Designing a nanobody against an acyl dehydratase

The target is an acyl dehydratase from Actinomycetes: MTLDTQTYAVTRADLVAYAEASGDHNPIHQDEDVARSVGLPGVIAHGMYTMALAARAVATWFPGAEVVSLGCKFTSPVVVPAEGAVDVVVAGEVKSSEDGLTTVALTVTSAGQKVLGMPKAVVRADG

The starting nanobody binder, numbered sequentially along its chain: QVQLQESGGGLVQPGGSLRLSCAASGTLSSLIFMGWYRQAPGKERELVASILNESRTKYAESVEGRFTISRDNVKNTLYLQMNSLKPEDTAMYYCRDIELDSWGQGTQVTVSS

Predicted starting complex, target first:
């Protein structure tokens, strides 16, 4: 079963807010010169922020359900422009539903690139 | 959490070669954005090479053309091939997961006659 695709606009201000909330002040997420100095194409979103957007999509599809697990690997950065936003697109497909647990295969992309590798969520239904 | 373990350092003559390895373990490491750093006695730790994904690399000017960073995603291992070694390459070499800001313990490379 294919779920409705969720699209989230991500800005530099969002990353500043996430850094304050999470305590992850790694300058690759705010400072363009530092990011480029270590080989990045620009400022990138925190990998955990991208996972949080995937979790938000799951919560949108399954209101009230408990997200039991959300696993993935980081594959490509989300490059966030100095002005404006970049989209993070979360698509989902229900793979199985058994014993009150639903497994969702996710596809998370930005700028046409997969940014999470093999993302999968398991939710406990009827939360 | 990622845990990083370097190996492959040692004593080598000028002009020689070494290959450093960094084995990664842990629950969230993907080795997507990794780097090798070095620290010579009395100097600050400096970036030697970084790799994003499998192909986007950056090298310090002093090592470009002589060192090659690479990775094996099946083995979760980062490599640094060091050729044409010079005495000024003598340093403690560290593996870093740049996204997670995690460091290995380091491996010593000594280039001397």

All structures and binding effects here are computed, not measured, and may be mistaken.

Q: Would p.Ser30Phe, in CDR1, make the binder a stronger or a weaker candidate?

A: Stronger, the prediction suggests. Ser30 touches only target Phe74, whereas Phe30 also reaches Gly47 and Met48, probably burying more nonpolar surface. This variant becomes the parent, the best design so far, on which the next step builds.

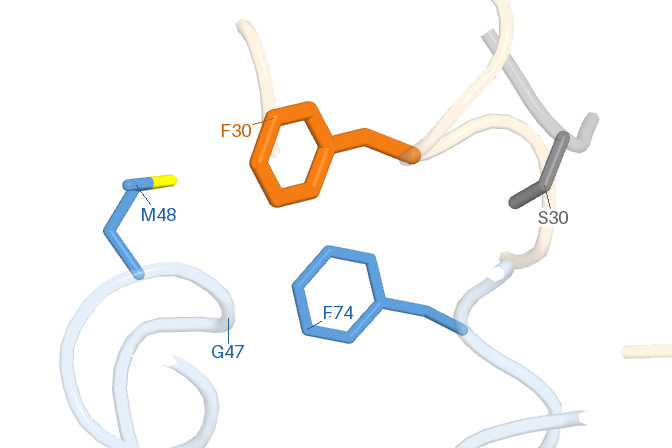
p.Ser30Phe beside target Gly47, Met48 and Phe74, with the old side chain gray, the new one orange and target residues blue. Here and below, any dashes link polar atoms that lie close in one sampled model; the text follows the consensus of the predictions, so the two can differ.

Q: Is p.Ile32Lys, also in CDR1, likely to hurt the interaction?

A: Yes, it is predicted to. Ile32 lies against target Phe74, Thr75 and Ser76, while Lys32 finds no lasting contact. A flexible, charged side chain seems ill suited to this patch, and the parent stays.

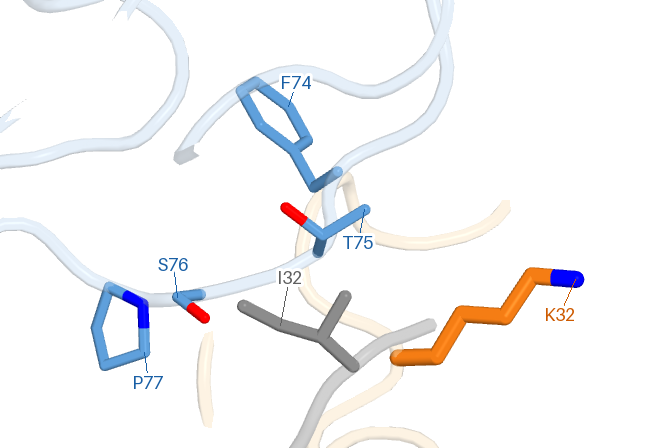
p.Ile32Lys near target Phe74 to Pro77.

Q: What is p.Arg56Asn, in CDR2, likely to do to binding?

A: Diminish it, as modelled. Arg56 hydrogen-bonds to the backbone of target Gly39 and rests on Pro41. Asn56 holds neither, probably for lack of reach, so the mutation is dropped.

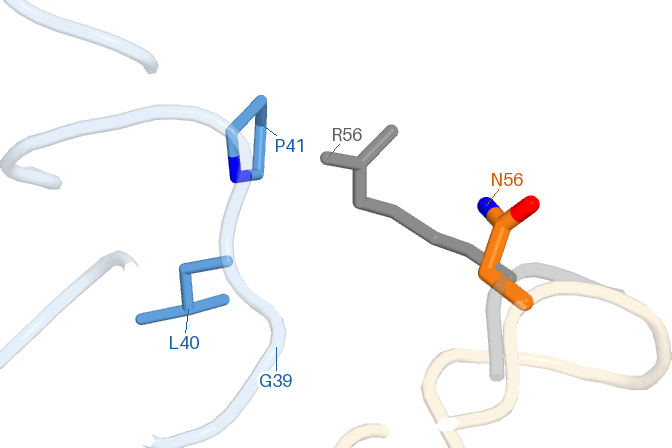
p.Arg56Asn near target Gly39, Leu40 and Pro41.

Q: What consequence does p.Phe30Glu have for binding?

A: Predicted binding weakens. Glu30 meets target Lys73 but gives up the ring's contacts with Gly47, Met48 and Phe74. A nearby opposite charge apparently cannot replace that packing, and Phe30 stays.

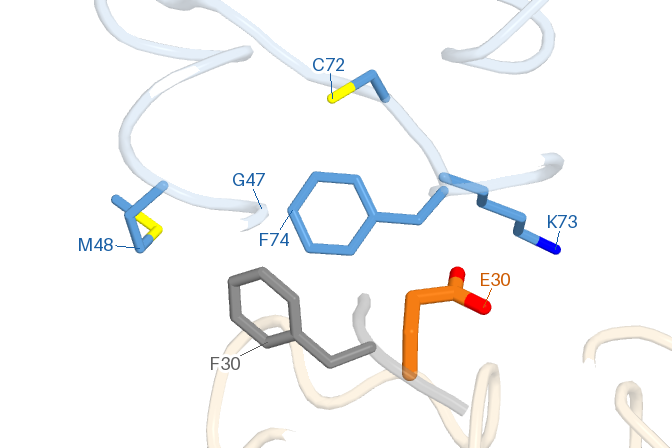
p.Phe30Glu with target Gly47, Met48, Lys73 and Phe74.

Q: Would p.Phe30Leu with p.Arg56Tyr give a stronger or a weaker candidate?

A: Much weaker, by prediction. Leu30 keeps none of the phenylalanine's contacts. Tyr56 lies against target Pro41 and Pro77 but lacks arginine's bond to Gly39. Either mutation could be responsible, and neither is kept.

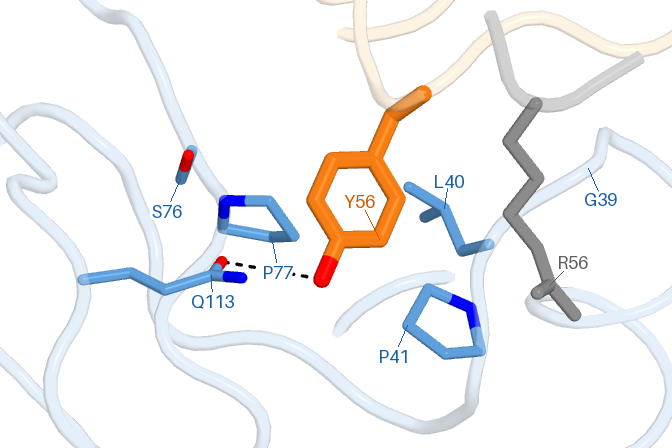
p.Arg56Tyr near target Gly39, Pro41 and Pro77.

Q: Is p.Lys58Gln, in CDR2, likely to harm the interaction?

A: Yes, harm is expected. Lys58 runs along target Ser37, Val38 and Gly39. Gln58 still touches Gly39 and adds hydrogen bonds to the Ser37 and Gly39 backbone, but these may not repay the lost packing or charge. The parent stands.

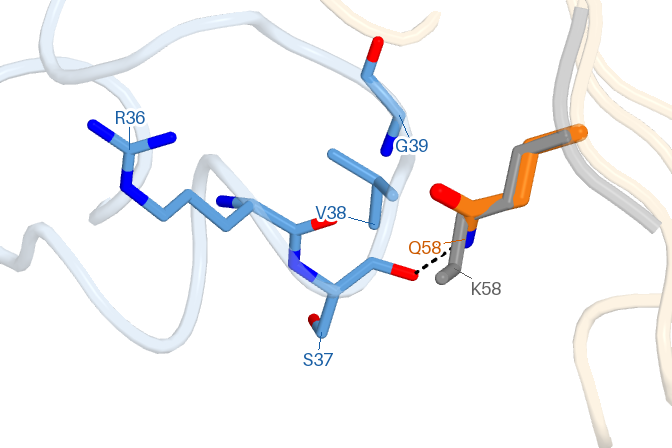
p.Lys58Gln beside target Arg36 to Gly39.

Q: What are p.Ile32Tyr and p.Phe33Ile, both in CDR1, likely to do to binding?

A: Enhance it, according to the prediction. Tyr32 keeps target Phe74 and trades Thr75 and Ser76 for Pro77. Ile33 keeps Leu40 but leaves Val38. Elsewhere, binder Ile98 gains target Ile28, while binder Arg56 loses its Gly39 bond. With such mixed changes, neither mutation can take the credit alone. Both enter the new parent.

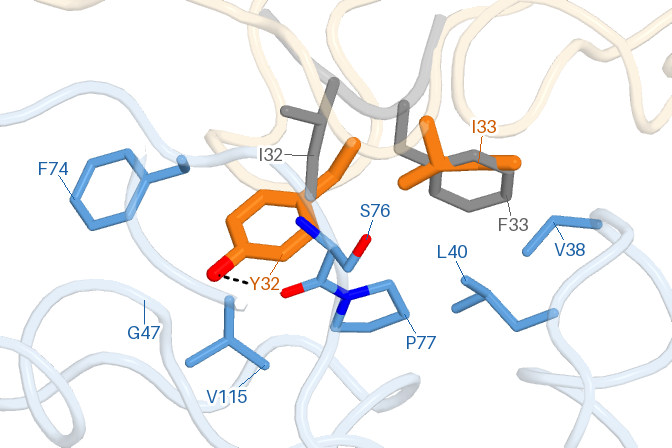
p.Ile32Tyr and p.Phe33Ile with target Val38, Leu40, Phe74 and Pro77.

Q: How does p.Ser29His, in CDR1, affect binding?

A: Predicted binding is about unchanged. Ser29 only grazes target Lys73 and Phe74 in this parent, and His29 has no stable contact, so little seems to be lost. Serine stays.

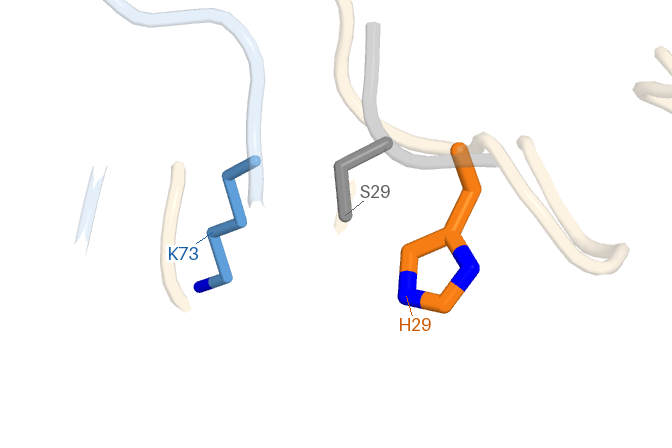
p.Ser29His near target Lys73.

Q: Would p.Tyr32Lys with p.Lys58Arg make a stronger or a weaker candidate?

A: Weaker, the modelling suggests. Lys32 retains target Phe74 but loses Pro77. Arg58 keeps lysine's contacts with Ser37 and Gly39 and adds bonds to the Arg36 and Ser37 backbone. The earlier result with Lys32 makes it the likelier cause. Neither is carried forward.

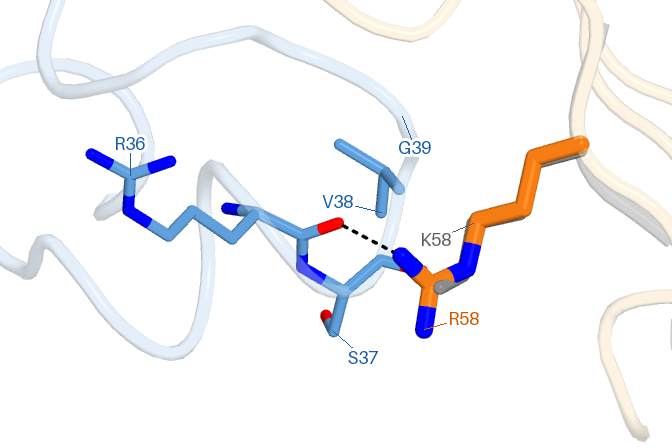
p.Lys58Arg beside target Arg36 to Gly39.

Q: Is p.Leu31Gln, in CDR1, together with p.Lys58Arg likely to hurt the interaction?

A: No, it is predicted to stay about the same. Leu31 has no regular partner, whereas Gln31 touches target Phe74. Arg58 again keeps lysine's contacts and bonds to the Ser37 backbone. Arginine thus seems tolerated, but the parent is retained.

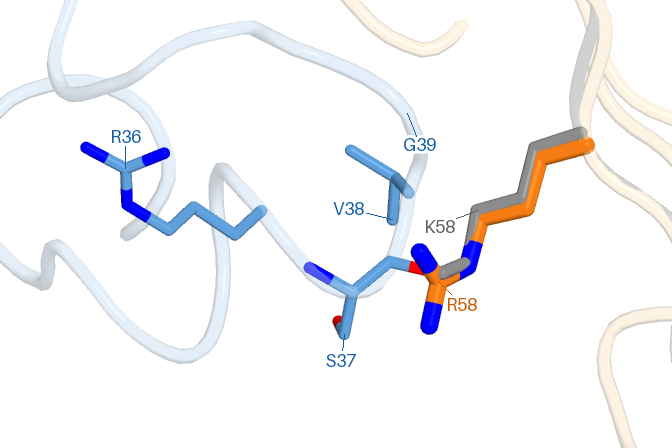
p.Lys58Arg with target Arg36, Ser37, Val38 and Gly39.

Q: What is p.Tyr32Leu likely to do to binding?

A: Enhance it, as computed. Tyr32 touches target Phe74 and Pro77, while Leu32 also covers Thr75 and Ser76 between them. The smaller, branched side chain probably follows this loop more closely. Binder Arg56 also regains its Gly39 bond, and binder Glu99 settles against target Ile28 and His29. This becomes the parent.

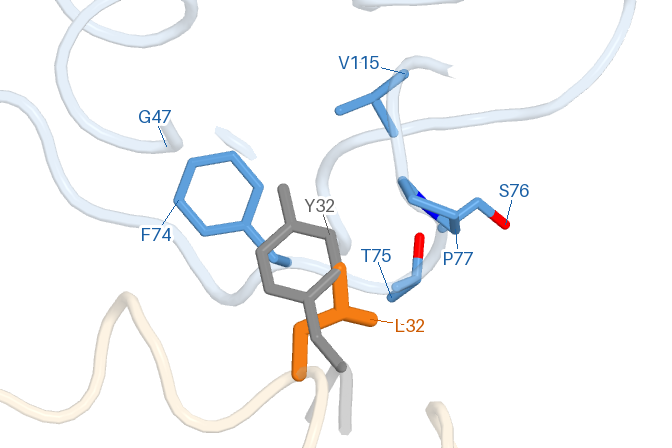
p.Tyr32Leu along target Phe74 to Pro77.

Q: What consequence does p.Ser29Gln have for binding?

A: Essentially none is predicted. Ser29 now hydrogen-bonds to the backbone of target Cys72 and Phe74, whereas Gln29 merely brushes Cys72 and Lys73. New contacts from binder Leu28 to target Met48 and binder Phe30 to target Met51 may compensate. The parent is unchanged.

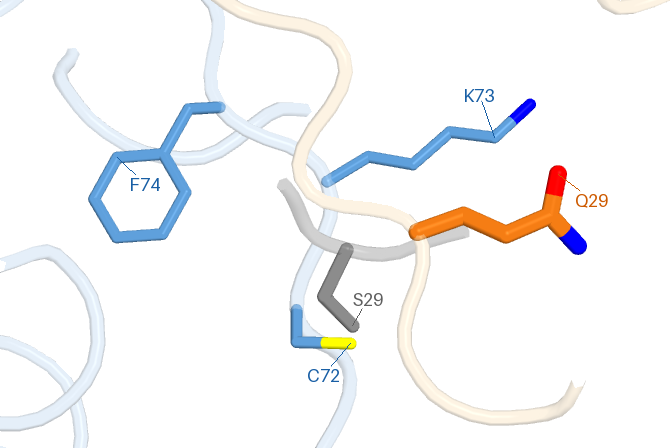
p.Ser29Gln near target Cys72, Lys73 and Phe74.

Q: Would p.Leu52Gln, in CDR2, yield a stronger or a weaker candidate?

A: Far weaker, by prediction. Leu52 bridges target Leu40 and Pro77. Gln52 keeps Leu40 and bonds to the Gly39 backbone but loses Pro77, and binder Phe30 loses its contacts too. A polar group between these nonpolar residues may unsettle the wider fit, so leucine stays.

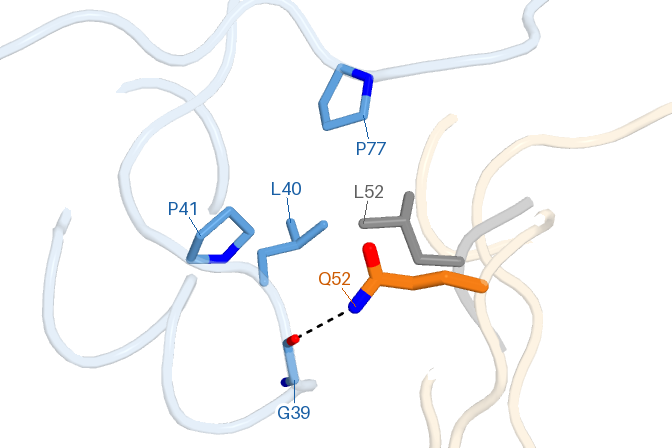
p.Leu52Gln among target Gly39, Leu40 and Pro77.

Q: Are p.Leu32Asn and p.Arg56Phe together likely to hurt the interaction?

A: Yes, a large loss is predicted. Asn32 only skims target Phe74, abandoning the loop that leucine covers. Phe56 touches Pro41 and Pro77, but its ring cannot replace arginine's hydrogen bond to Gly39. Their effects cannot be separated, and both are discarded.

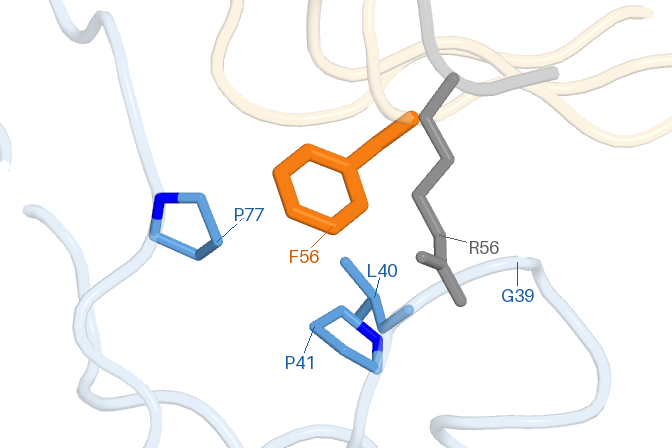
p.Arg56Phe near target Gly39, Pro41 and Pro77.

Q: What is p.Ser50Arg, in CDR2, likely to do to binding?

A: Diminish it greatly, the prediction says. Ser50 hydrogen-bonds to the backbone of target Val38. With Arg50, the complex cannot be placed reliably, so its contacts are unknown. There may simply be no room for arginine, and serine is kept.

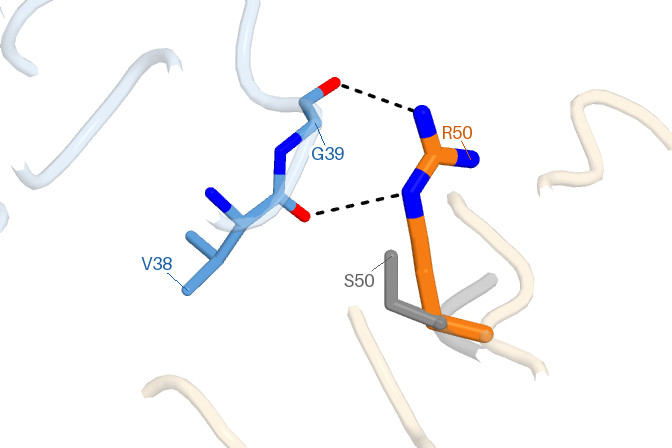
p.Ser50Arg near target Val38 and Gly39.

Q: What follows for binding from p.Leu32Ile with p.Glu99Tyr, in CDR3?

A: Predicted binding becomes weaker. Ile32 touches the same target residues as leucine. Tyr99 keeps glutamate's bond to the Gly47 backbone, but exchanges Asn26, Ile28 and His29 for packing against Ile44, Gly47 and Phe74. Binder Phe30 loses target Gly47 and Met48, so the new ring may compete with it, although this step does not isolate the cause. The parent remains.

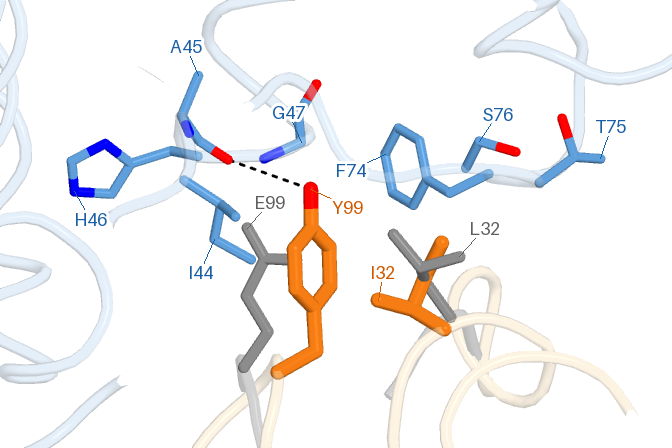
p.Glu99Tyr and p.Leu32Ile with target Ile44, Gly47 and Phe74 to Ser76.

Q: Would p.Ile33Leu give a stronger or a weaker candidate?

A: Neither; the two are predicted to be about equivalent. Both side chains rest on target Leu40, which seems to accept either shape. Ile33 stays.

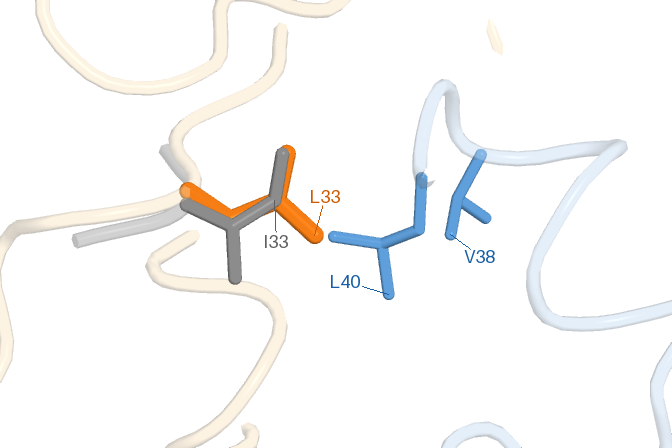
p.Ile33Leu beside target Val38 and Leu40.

Q: Is p.Glu99Ile likely to hurt the interaction?

A: Yes, severely, as modelled. Ile99 keeps the main-chain bond to target Asn26 but loses Ile28, His29 and the hydrogen bond to the Gly47 backbone. Glutamate's carboxylate can accept such a bond and a hydrocarbon cannot, which may explain much of the loss. Glu99 is retained.

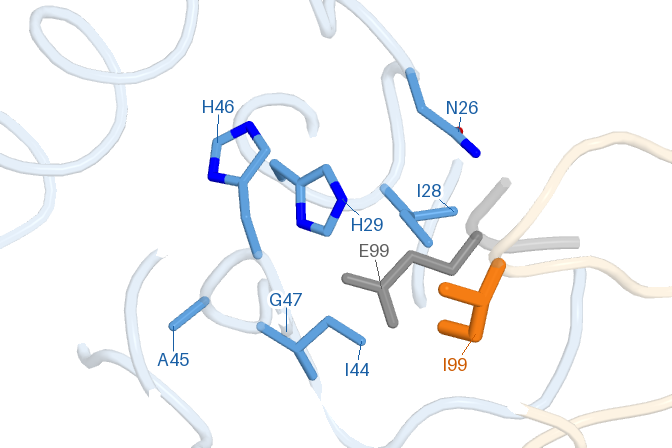
p.Glu99Ile near target Asn26, Ile28, His29 and Gly47.

Q: What is p.Ile98Val, in CDR3, likely to do to binding?

A: Next to nothing, by prediction. Val98 preserves isoleucine's main-chain bond to target Asn26 and its contact with Val38, and also touches Ile28. The extra carbon of isoleucine seems dispensable, but the parent stays.

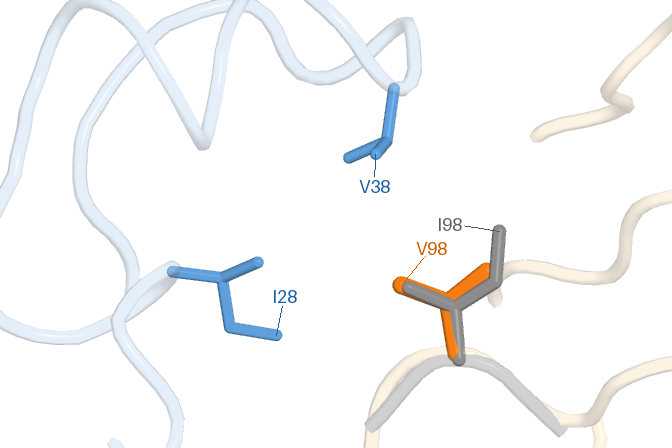
p.Ile98Val with target Ile28 and Val38.

The best design overall carries p.Ser30Phe, p.Ile32Leu and p.Phe33Ile. It has a confidently modelled interface and is predicted to bind far better than the start.

Its sequence: QVQLQESGGGLVQPGGSLRLSCAASGTLSFLLIMGWYRQAPGKERELVASILNESRTKYAESVEGRFTISRDNVKNTLYLQMNSLKPEDTAMYYCRDIELDSWGQGTQVTVSS

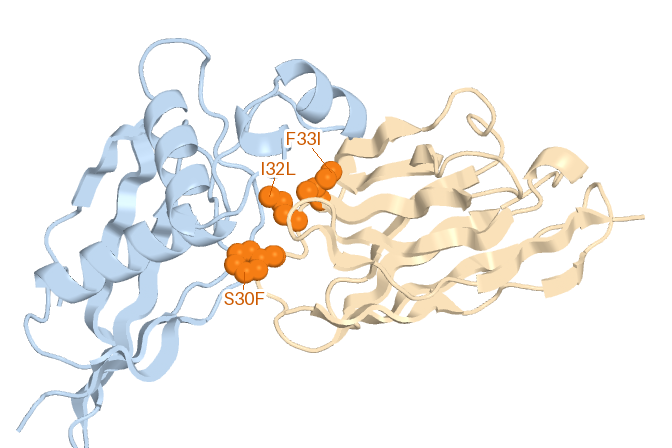
The final complex, with the target pale blue, the binder pale orange and side chains that differ from the start as orange spheres.

For this target, the predictions favor a nonpolar CDR1 face: Phe30 against target Gly47, Met48 and Phe74, Leu32 along target Phe74 to Pro77, and isoleucine or leucine at binder position 33 on target Leu40. They also favor binder Leu52 between target Leu40 and Pro77.

Around that packing, they favor polar side chains that reach the target's backbone: small Ser50 for Val38, long Arg56 for Gly39, and Glu99 for Gly47. Binder position 58 suits lysine, and probably arginine, while position 98 accepts isoleucine or valine. Positions 29 and 31 appear more forgiving.

The predictions argue against glutamate at binder position 30, lysine at 32, arginine at 50, glutamine at 52 or 58, asparagine at 56 and isoleucine at 99. Aromatic rings at 56 or 99, leucine at 30 and asparagine at 32 also fare poorly, though each is tried only alongside another mutation. An added hydrogen bond is not enough to justify a mutation that gives up good packing.